Interface substitutions in an antibody Fv against ribosomal protein bS16

A cysteine one residue from the end of the chain marked the site studied on bS16, a protein of the bacterial small ribosomal subunit. It lay in a largely nonpolar terminal helix, which formed the site together with a second helix and nearby loops bearing basic residues.

Target sequence: MYYLLFMLKIRLARFGRKKRPYYKIVVANSSSPRDGKFLEQVGSYDPLLSKDDPLRVCLDIERIRYWTSVGAKPTERVAKFVACL

Starting Fv, heavy and light variable domains: VH: EVQLLESGGGLVQPGGSLRLSCAASGFIFSLYFMSWVRQAPGKGLEWVSSIIAFTDTTYYADSVKGRFTISRDNSKNTLYLQMNSLRAEDTAVYYCARIRPSPDTDDFYLDVWGQGTTVTVSS VL: QAVLTQPASLSASPGASASLTCTLRSGFSVGSNPIYWYQQKPGSPPQYLLRYYSDSDKQQGSGVPSRFSGSKDASANAGILLISGLQSEDEADYYCMISHNYRAVFGGGTKLTVL

All structures and binding changes were computed rather than measured, and reflect how favorable each variant's predicted interface appeared. Numbering is sequential along each chain, not by an antibody scheme, and binder residues are labelled heavy or light.

In the starting model, heavy CDR-H1 lay against target R65 and the terminal helix, while CDR-H2 reached target T68, P74 and A79. CDR-H3 followed the terminal helix and placed heavy D104 among target Y45, K51, R56 and R77. Light D57 formed a salt bridge with target K51, and light Y102 a hydrogen bond with target E76. This Fv was the first working design.

(1) Heavy F54H replaced a CDR-H2 phenylalanine that rested against target T68, P74 and A79. Its predicted effect, relative to the working design, was to reduce binding. The histidine kept target P74 and A79 but exchanged T68 for T75 and E76. A smaller, more polar ring was probably a poorer match for the methyl groups and proline ring of this patch. The substitution was not kept.

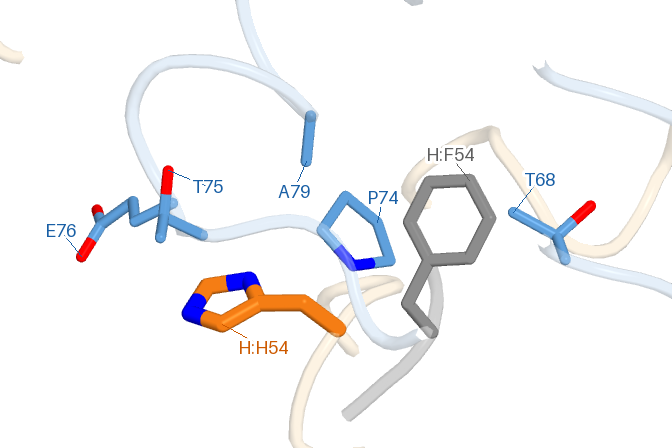
Heavy F54H beside target T68, P74, T75, E76 and A79, with the old side chain in gray, the new one in orange and target residues in blue. Here and below, any dashes link polar atoms that lie close in one sampled model; only those that persist from model to model count as bonds in the text.

(2) Heavy P103D in CDR-H3 was paired with light Y102E in CDR-L3. The proline had touched target F81 and C84 and made a backbone hydrogen bond to R77, while the tyrosine had bonded to target E76. The pair rendered the Fv neither more nor less potent in predicted binding. Heavy D103 kept the target R77 and F81 contacts and formed a salt bridge with R56, and heavy D106 gained one with target K80. However, light E102 sat near the like charge of target E76, heavy D104 lost its bridge to target R77, and heavy S102 and T105 lost their backbone bonds to target K80. Gains and losses may have cancelled, and neither substitution was retained.

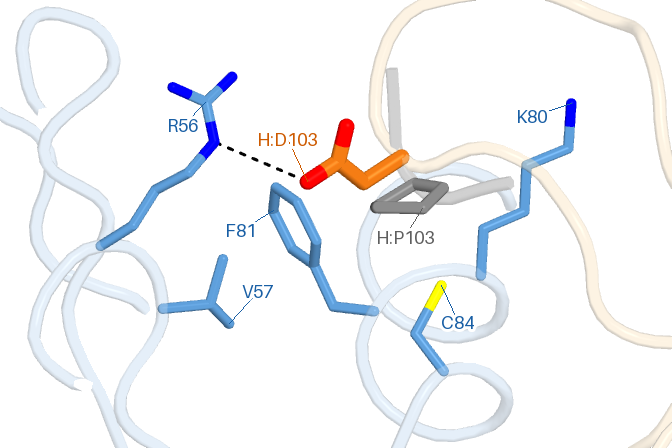
Heavy P103D with target R56, V57, K80, F81 and C84.

(3) Heavy F33M altered a CDR-H1 residue whose ring lay across target A79, K80 and A83. In modelled binding, the advantage went to the working design, which stayed in place. Methionine still reached target A79 and K80 but no longer A83. Thinner coverage of the helix, with no gain elsewhere, may have contributed.

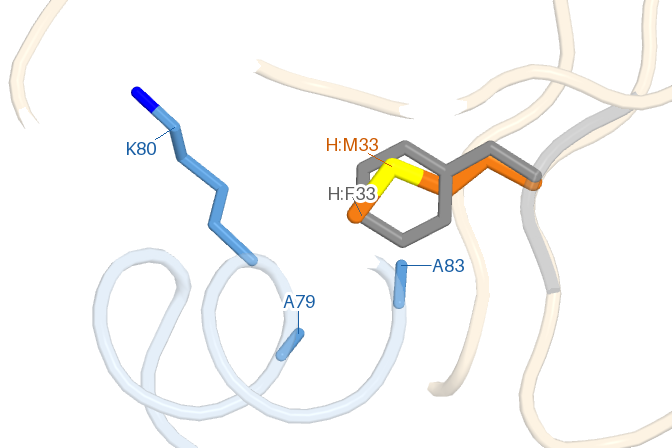
Heavy F33M with target A79, K80 and A83.

(4) Heavy F54E and light Y102D put acids in place of the ring contacting target T68, P74 and A79 and the tyrosine bonded to target E76. They left the Fv a far weaker predicted binder and were discarded. The complex could not be modelled reliably, so new contacts were unknown. A charge on a mostly nonpolar patch and repulsion from target E76 were both plausible causes, but could not be separated.

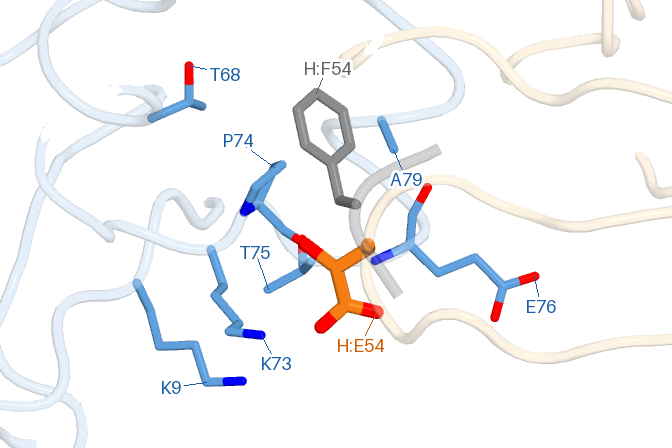
Heavy F54E with target residues including T68, K73, P74, E76 and A79.

(5) Heavy Y32W was combined with heavy F54L. The CDR-H1 tyrosine had touched target A83 and hydrogen-bonded to the L85 backbone, and the phenylalanine had covered target T68, P74 and A79. The computed effect was to reduce binding, and the pair was dropped. No dependable placement of the Fv emerged. Tryptophan may have crowded the helix end, or leucine may have fitted its patch less well than a flat ring.

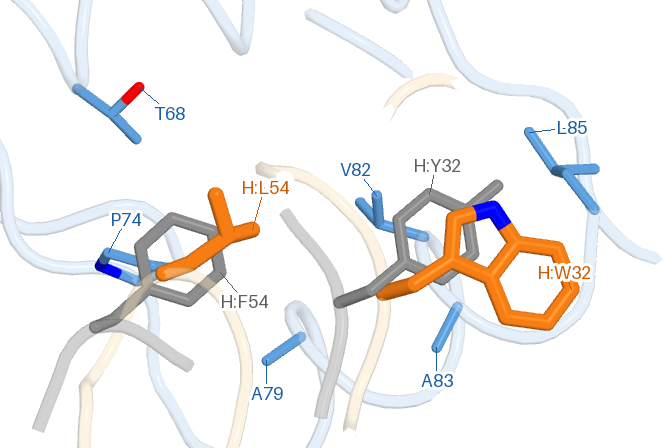
Heavy Y32W and heavy F54L with target T68, P74, A79, V82, A83 and L85.

(6) Heavy R100S shortened a CDR-H3 arginine that leaned on target C84 and hydrogen-bonded to the backbone of A83, C84 and L85. It rendered the Fv about as potent as before in predicted binding. Serine made no persistent contact with the target, while neighboring heavy P101 picked up target C84. The arginine's bonds apparently added little net benefit, perhaps because water could satisfy the same groups. The working design was unchanged.

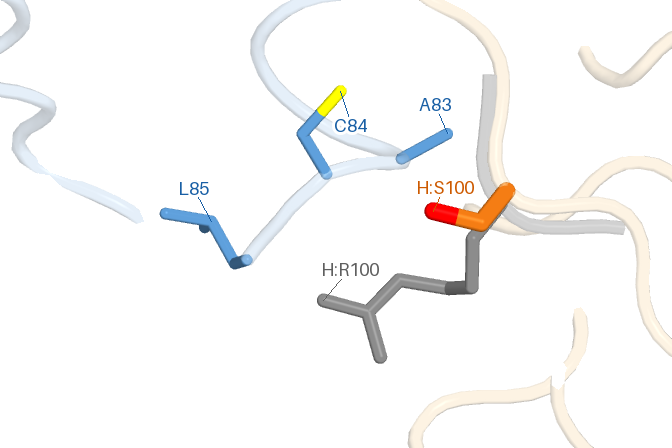
Heavy R100S with target A83, C84 and L85.

(7) Heavy Y32H exchanged the tyrosine that contacted target A83 and the L85 backbone. Against the working design, the predicted advantage in binding went to the variant. Histidine stayed on target A83 but lacked the bond to L85, and heavy R100 lost its bond to the target A83 backbone. These losses did not explain the gain, although a smaller ring may have sat more easily at the helix end. Heavy Y32H was carried forward.

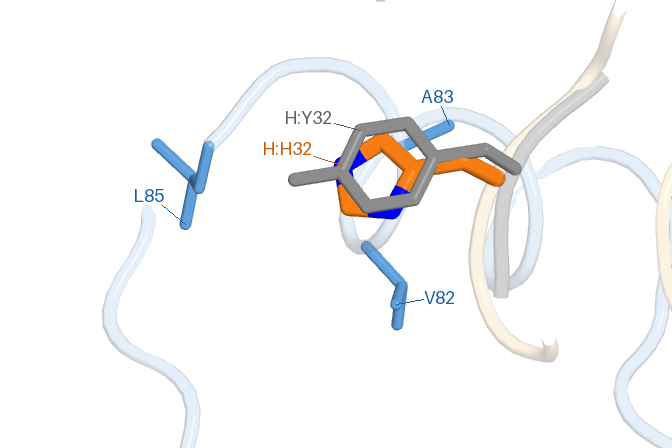
Heavy Y32H with target V82, A83 and L85.

(8) Heavy P101D and heavy T105Y both fell in CDR-H3, where the proline had pressed against target K80 and A83 and the threonine had made a backbone hydrogen bond to K80. The pair left the Fv a much weaker binder in the prediction and was set aside. Its position on the target was too uncertain to assign contacts. Losing the proline's rigidity, adding a charge or introducing a bulky ring could each have disturbed the loop.

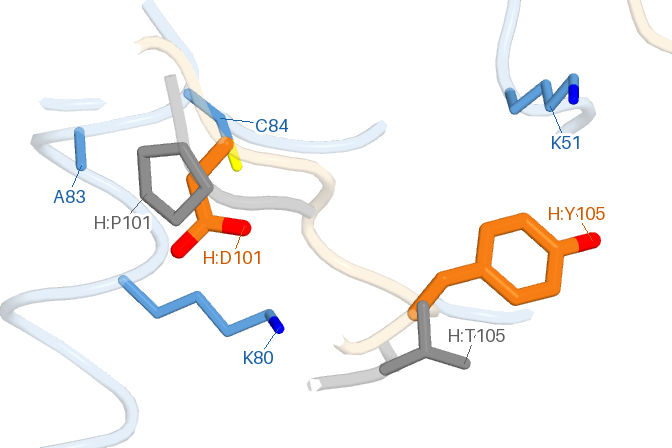
Heavy P101D and heavy T105Y with target K51, K80, A83 and C84.

(9) Heavy F54H returned, this time with heavy I99T. The phenylalanine had contacted target T68, P74 and A79, whereas the CDR-H3 isoleucine only grazed target A83. The expected effect was a large reduction in binding, and neither substitution was kept. The model gave no trustworthy arrangement of the complex. The histidine had been unfavorable alone and probably contributed again, but the share due to heavy I99T was not isolated.

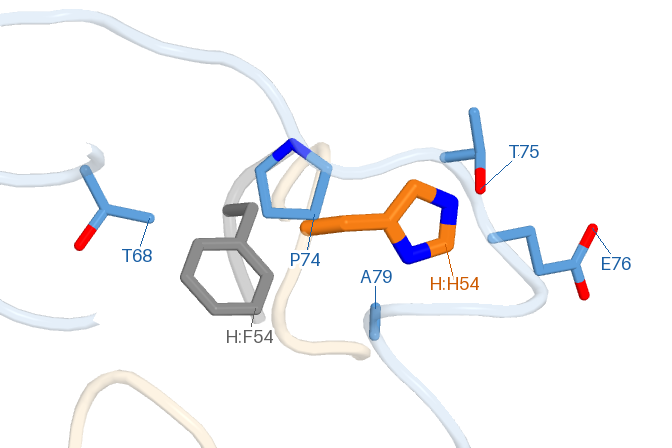
Heavy F54H, with the variant laid onto the earlier design's pose, beside target T68, P74, T75, E76 and A79.

(10) Heavy P101G removed the proline ring that lay against target K80 and A83. It rendered the Fv far less potent in modelled binding, so the proline stayed. No well-defined binding geometry was obtained. Glycine offers no side chain for packing and frees the backbone, which suggested that the proline both covered the helix and shaped CDR-H3. That reading also fitted variant 8.

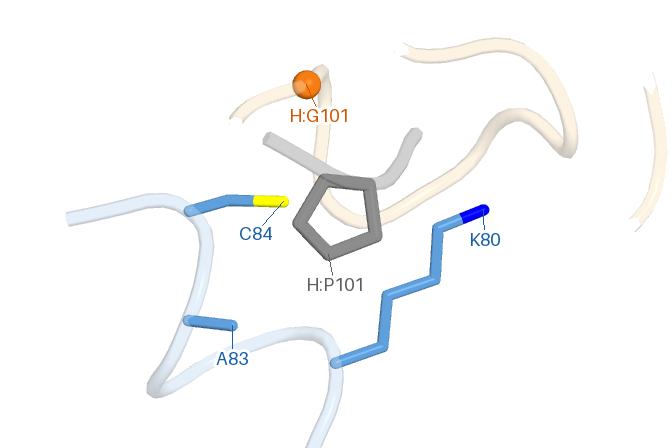
Heavy P101G with target K80, A83 and C84.

(11) Heavy F33I placed a branched aliphatic side chain where the ring had spanned target A79, K80 and A83. The computed advantage in binding went to the working design by a wide margin, and the substitution was rejected. Isoleucine reached only target A83, and heavy H32 lost its own contact with that residue. Branching close to the backbone may have displaced this part of CDR-H1, again with no compensating contact.

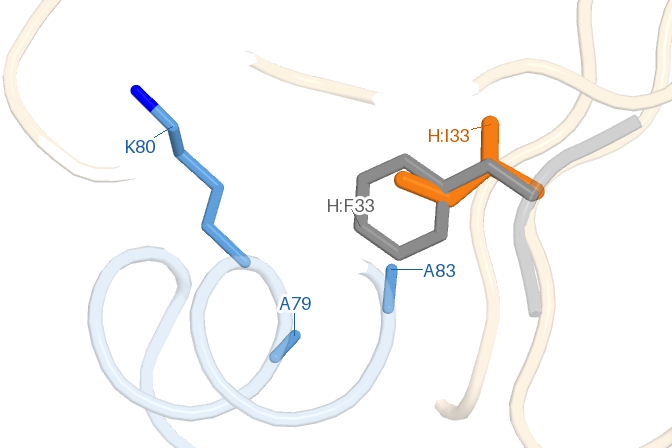
Heavy F33I with target A79, K80 and A83.

(12) Heavy R100K preserved the charge of the arginine, which now touched target C84 and bonded to the backbone of C84 and L85. It left the Fv a roughly equal binder by prediction and was not adopted. Lysine stayed against target C84 without the hydrogen bonds. As with serine, those bonds seemed dispensable.

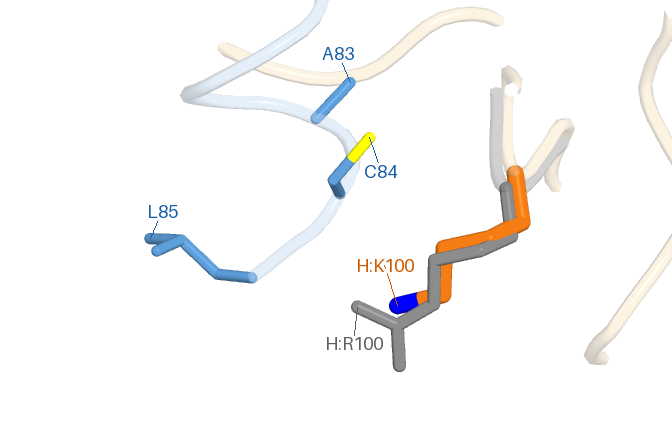
Heavy R100K with target A83, C84 and L85.

(13) Heavy L31M and heavy F33P were made together in CDR-H1. The leucine had touched target V82, and the phenylalanine target A79, K80 and A83. Their predicted effect was to improve binding. Methionine kept target V82 and extended to I61, I64 and R65 on the second helix, while proline merely brushed A83. Heavy D104 regained a salt bridge with target K51 seen in the starting model, and heavy S102 lost its backbone bond to target K80. Broader nonpolar packing, perhaps with a proline-stiffened loop, may have outweighed the loss of the ring, although neither substitution was tested alone. Both entered the working design.

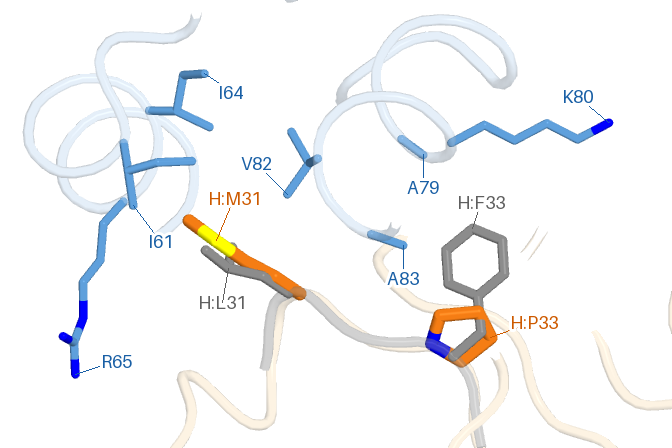
Heavy L31M and heavy F33P with target I61, I64, R65, A79, K80, V82 and A83.

(14) Heavy F54W enlarged the ring seated on target T68, P74 and A79. It rendered the Fv much less potent in computed binding. Tryptophan retained only target P74. Heavy M31 gained target P74 but lost I61 and R65, and heavy P103 lost target F81, although heavy S102 recovered its bond to target K80. The indole was probably too large for the patch and shifted the neighboring loops. The phenylalanine was retained.

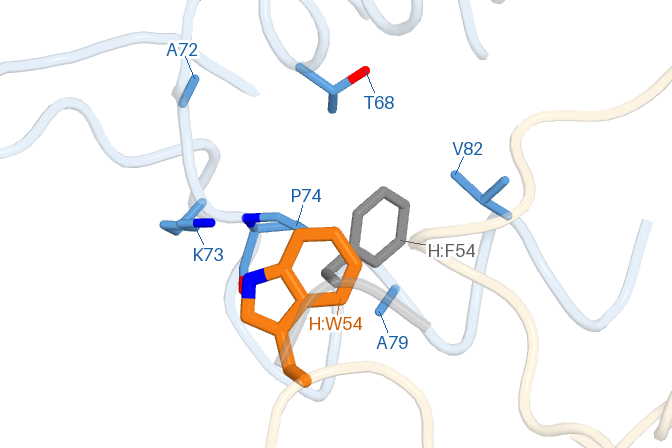
Heavy F54W with target T68, A72, K73, P74, A79 and V82.

(15) Heavy M31F replaced the methionine lying against target I61, I64, R65 and V82. In predicted binding, the comparison with the working design favored the variant. Phenylalanine kept all of these except target I61. Heavy H32 gained a hydrogen bond to the target A83 backbone and heavy F54 reached target V82, while heavy P103 lost target C84. A rigid ring may have filled the space between the helices more snugly and settled its neighbors. The substitution was kept.

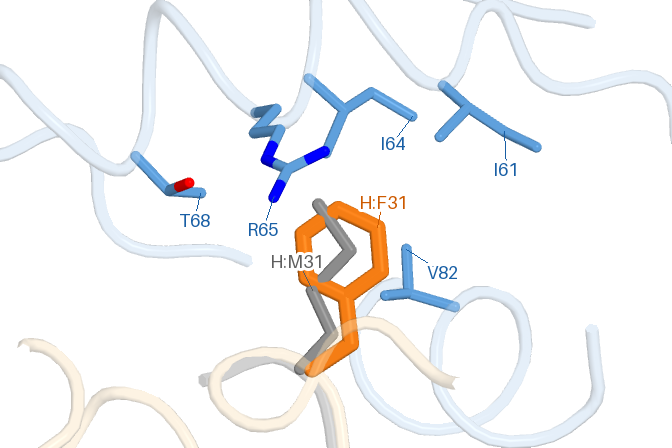
Heavy M31F with target I61, I64, R65, T68 and V82.

Variant 15 was the best design overall, differing from the start by heavy L31F, Y32H and F33P. It was predicted to bind far better than the starting Fv, and its interface was modelled with confidence.

Final sequence: VH: EVQLLESGGGLVQPGGSLRLSCAASGFIFSFHPMSWVRQAPGKGLEWVSSIIAFTDTTYYADSVKGRFTISRDNSKNTLYLQMNSLRAEDTAVYYCARIRPSPDTDDFYLDVWGQGTTVTVSS VL: QAVLTQPASLSASPGASASLTCTLRSGFSVGSNPIYWYQQKPGSPPQYLLRYYSDSDKQQGSGVPSRFSGSKDASANAGILLISGLQSEDEADYYCMISHNYRAVFGGGTKLTVL

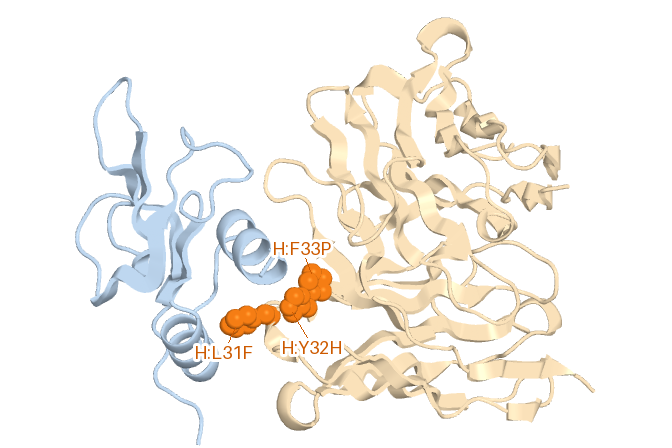
The whole final complex, with the target in pale blue, the binder in pale orange and the side chains that differ from the start as orange spheres.

For this target, the predictions favored an interface carried by the heavy chain, with closely fitted nonpolar side chains. Heavy position 31 did best with a large hydrophobic residue, phenylalanine, spanning target I64, R65 and V82. Heavy 32 favored histidine over tyrosine beside target A83. Heavy 54 favored phenylalanine against target T68, P74 and A79, and heavy 101 favored proline against target K80 and A83. Heavy I28, P103, D104 and T105 supplied further contacts with target R65, R77, K80 and F81, although their individual value was not established. Heavy 100 tolerated both serine and lysine.

The predictions argued against a more polar or larger ring at heavy 54, and against replacing heavy P101. At heavy 33, methionine and isoleucine were unfavorable, and proline was supported only alongside a change at heavy 31. Despite the basic residues around the site, no variant with added acids improved predicted binding, though each carried two substitutions. Shape and packing appeared to matter more than extra salt bridges or hydrogen bonds.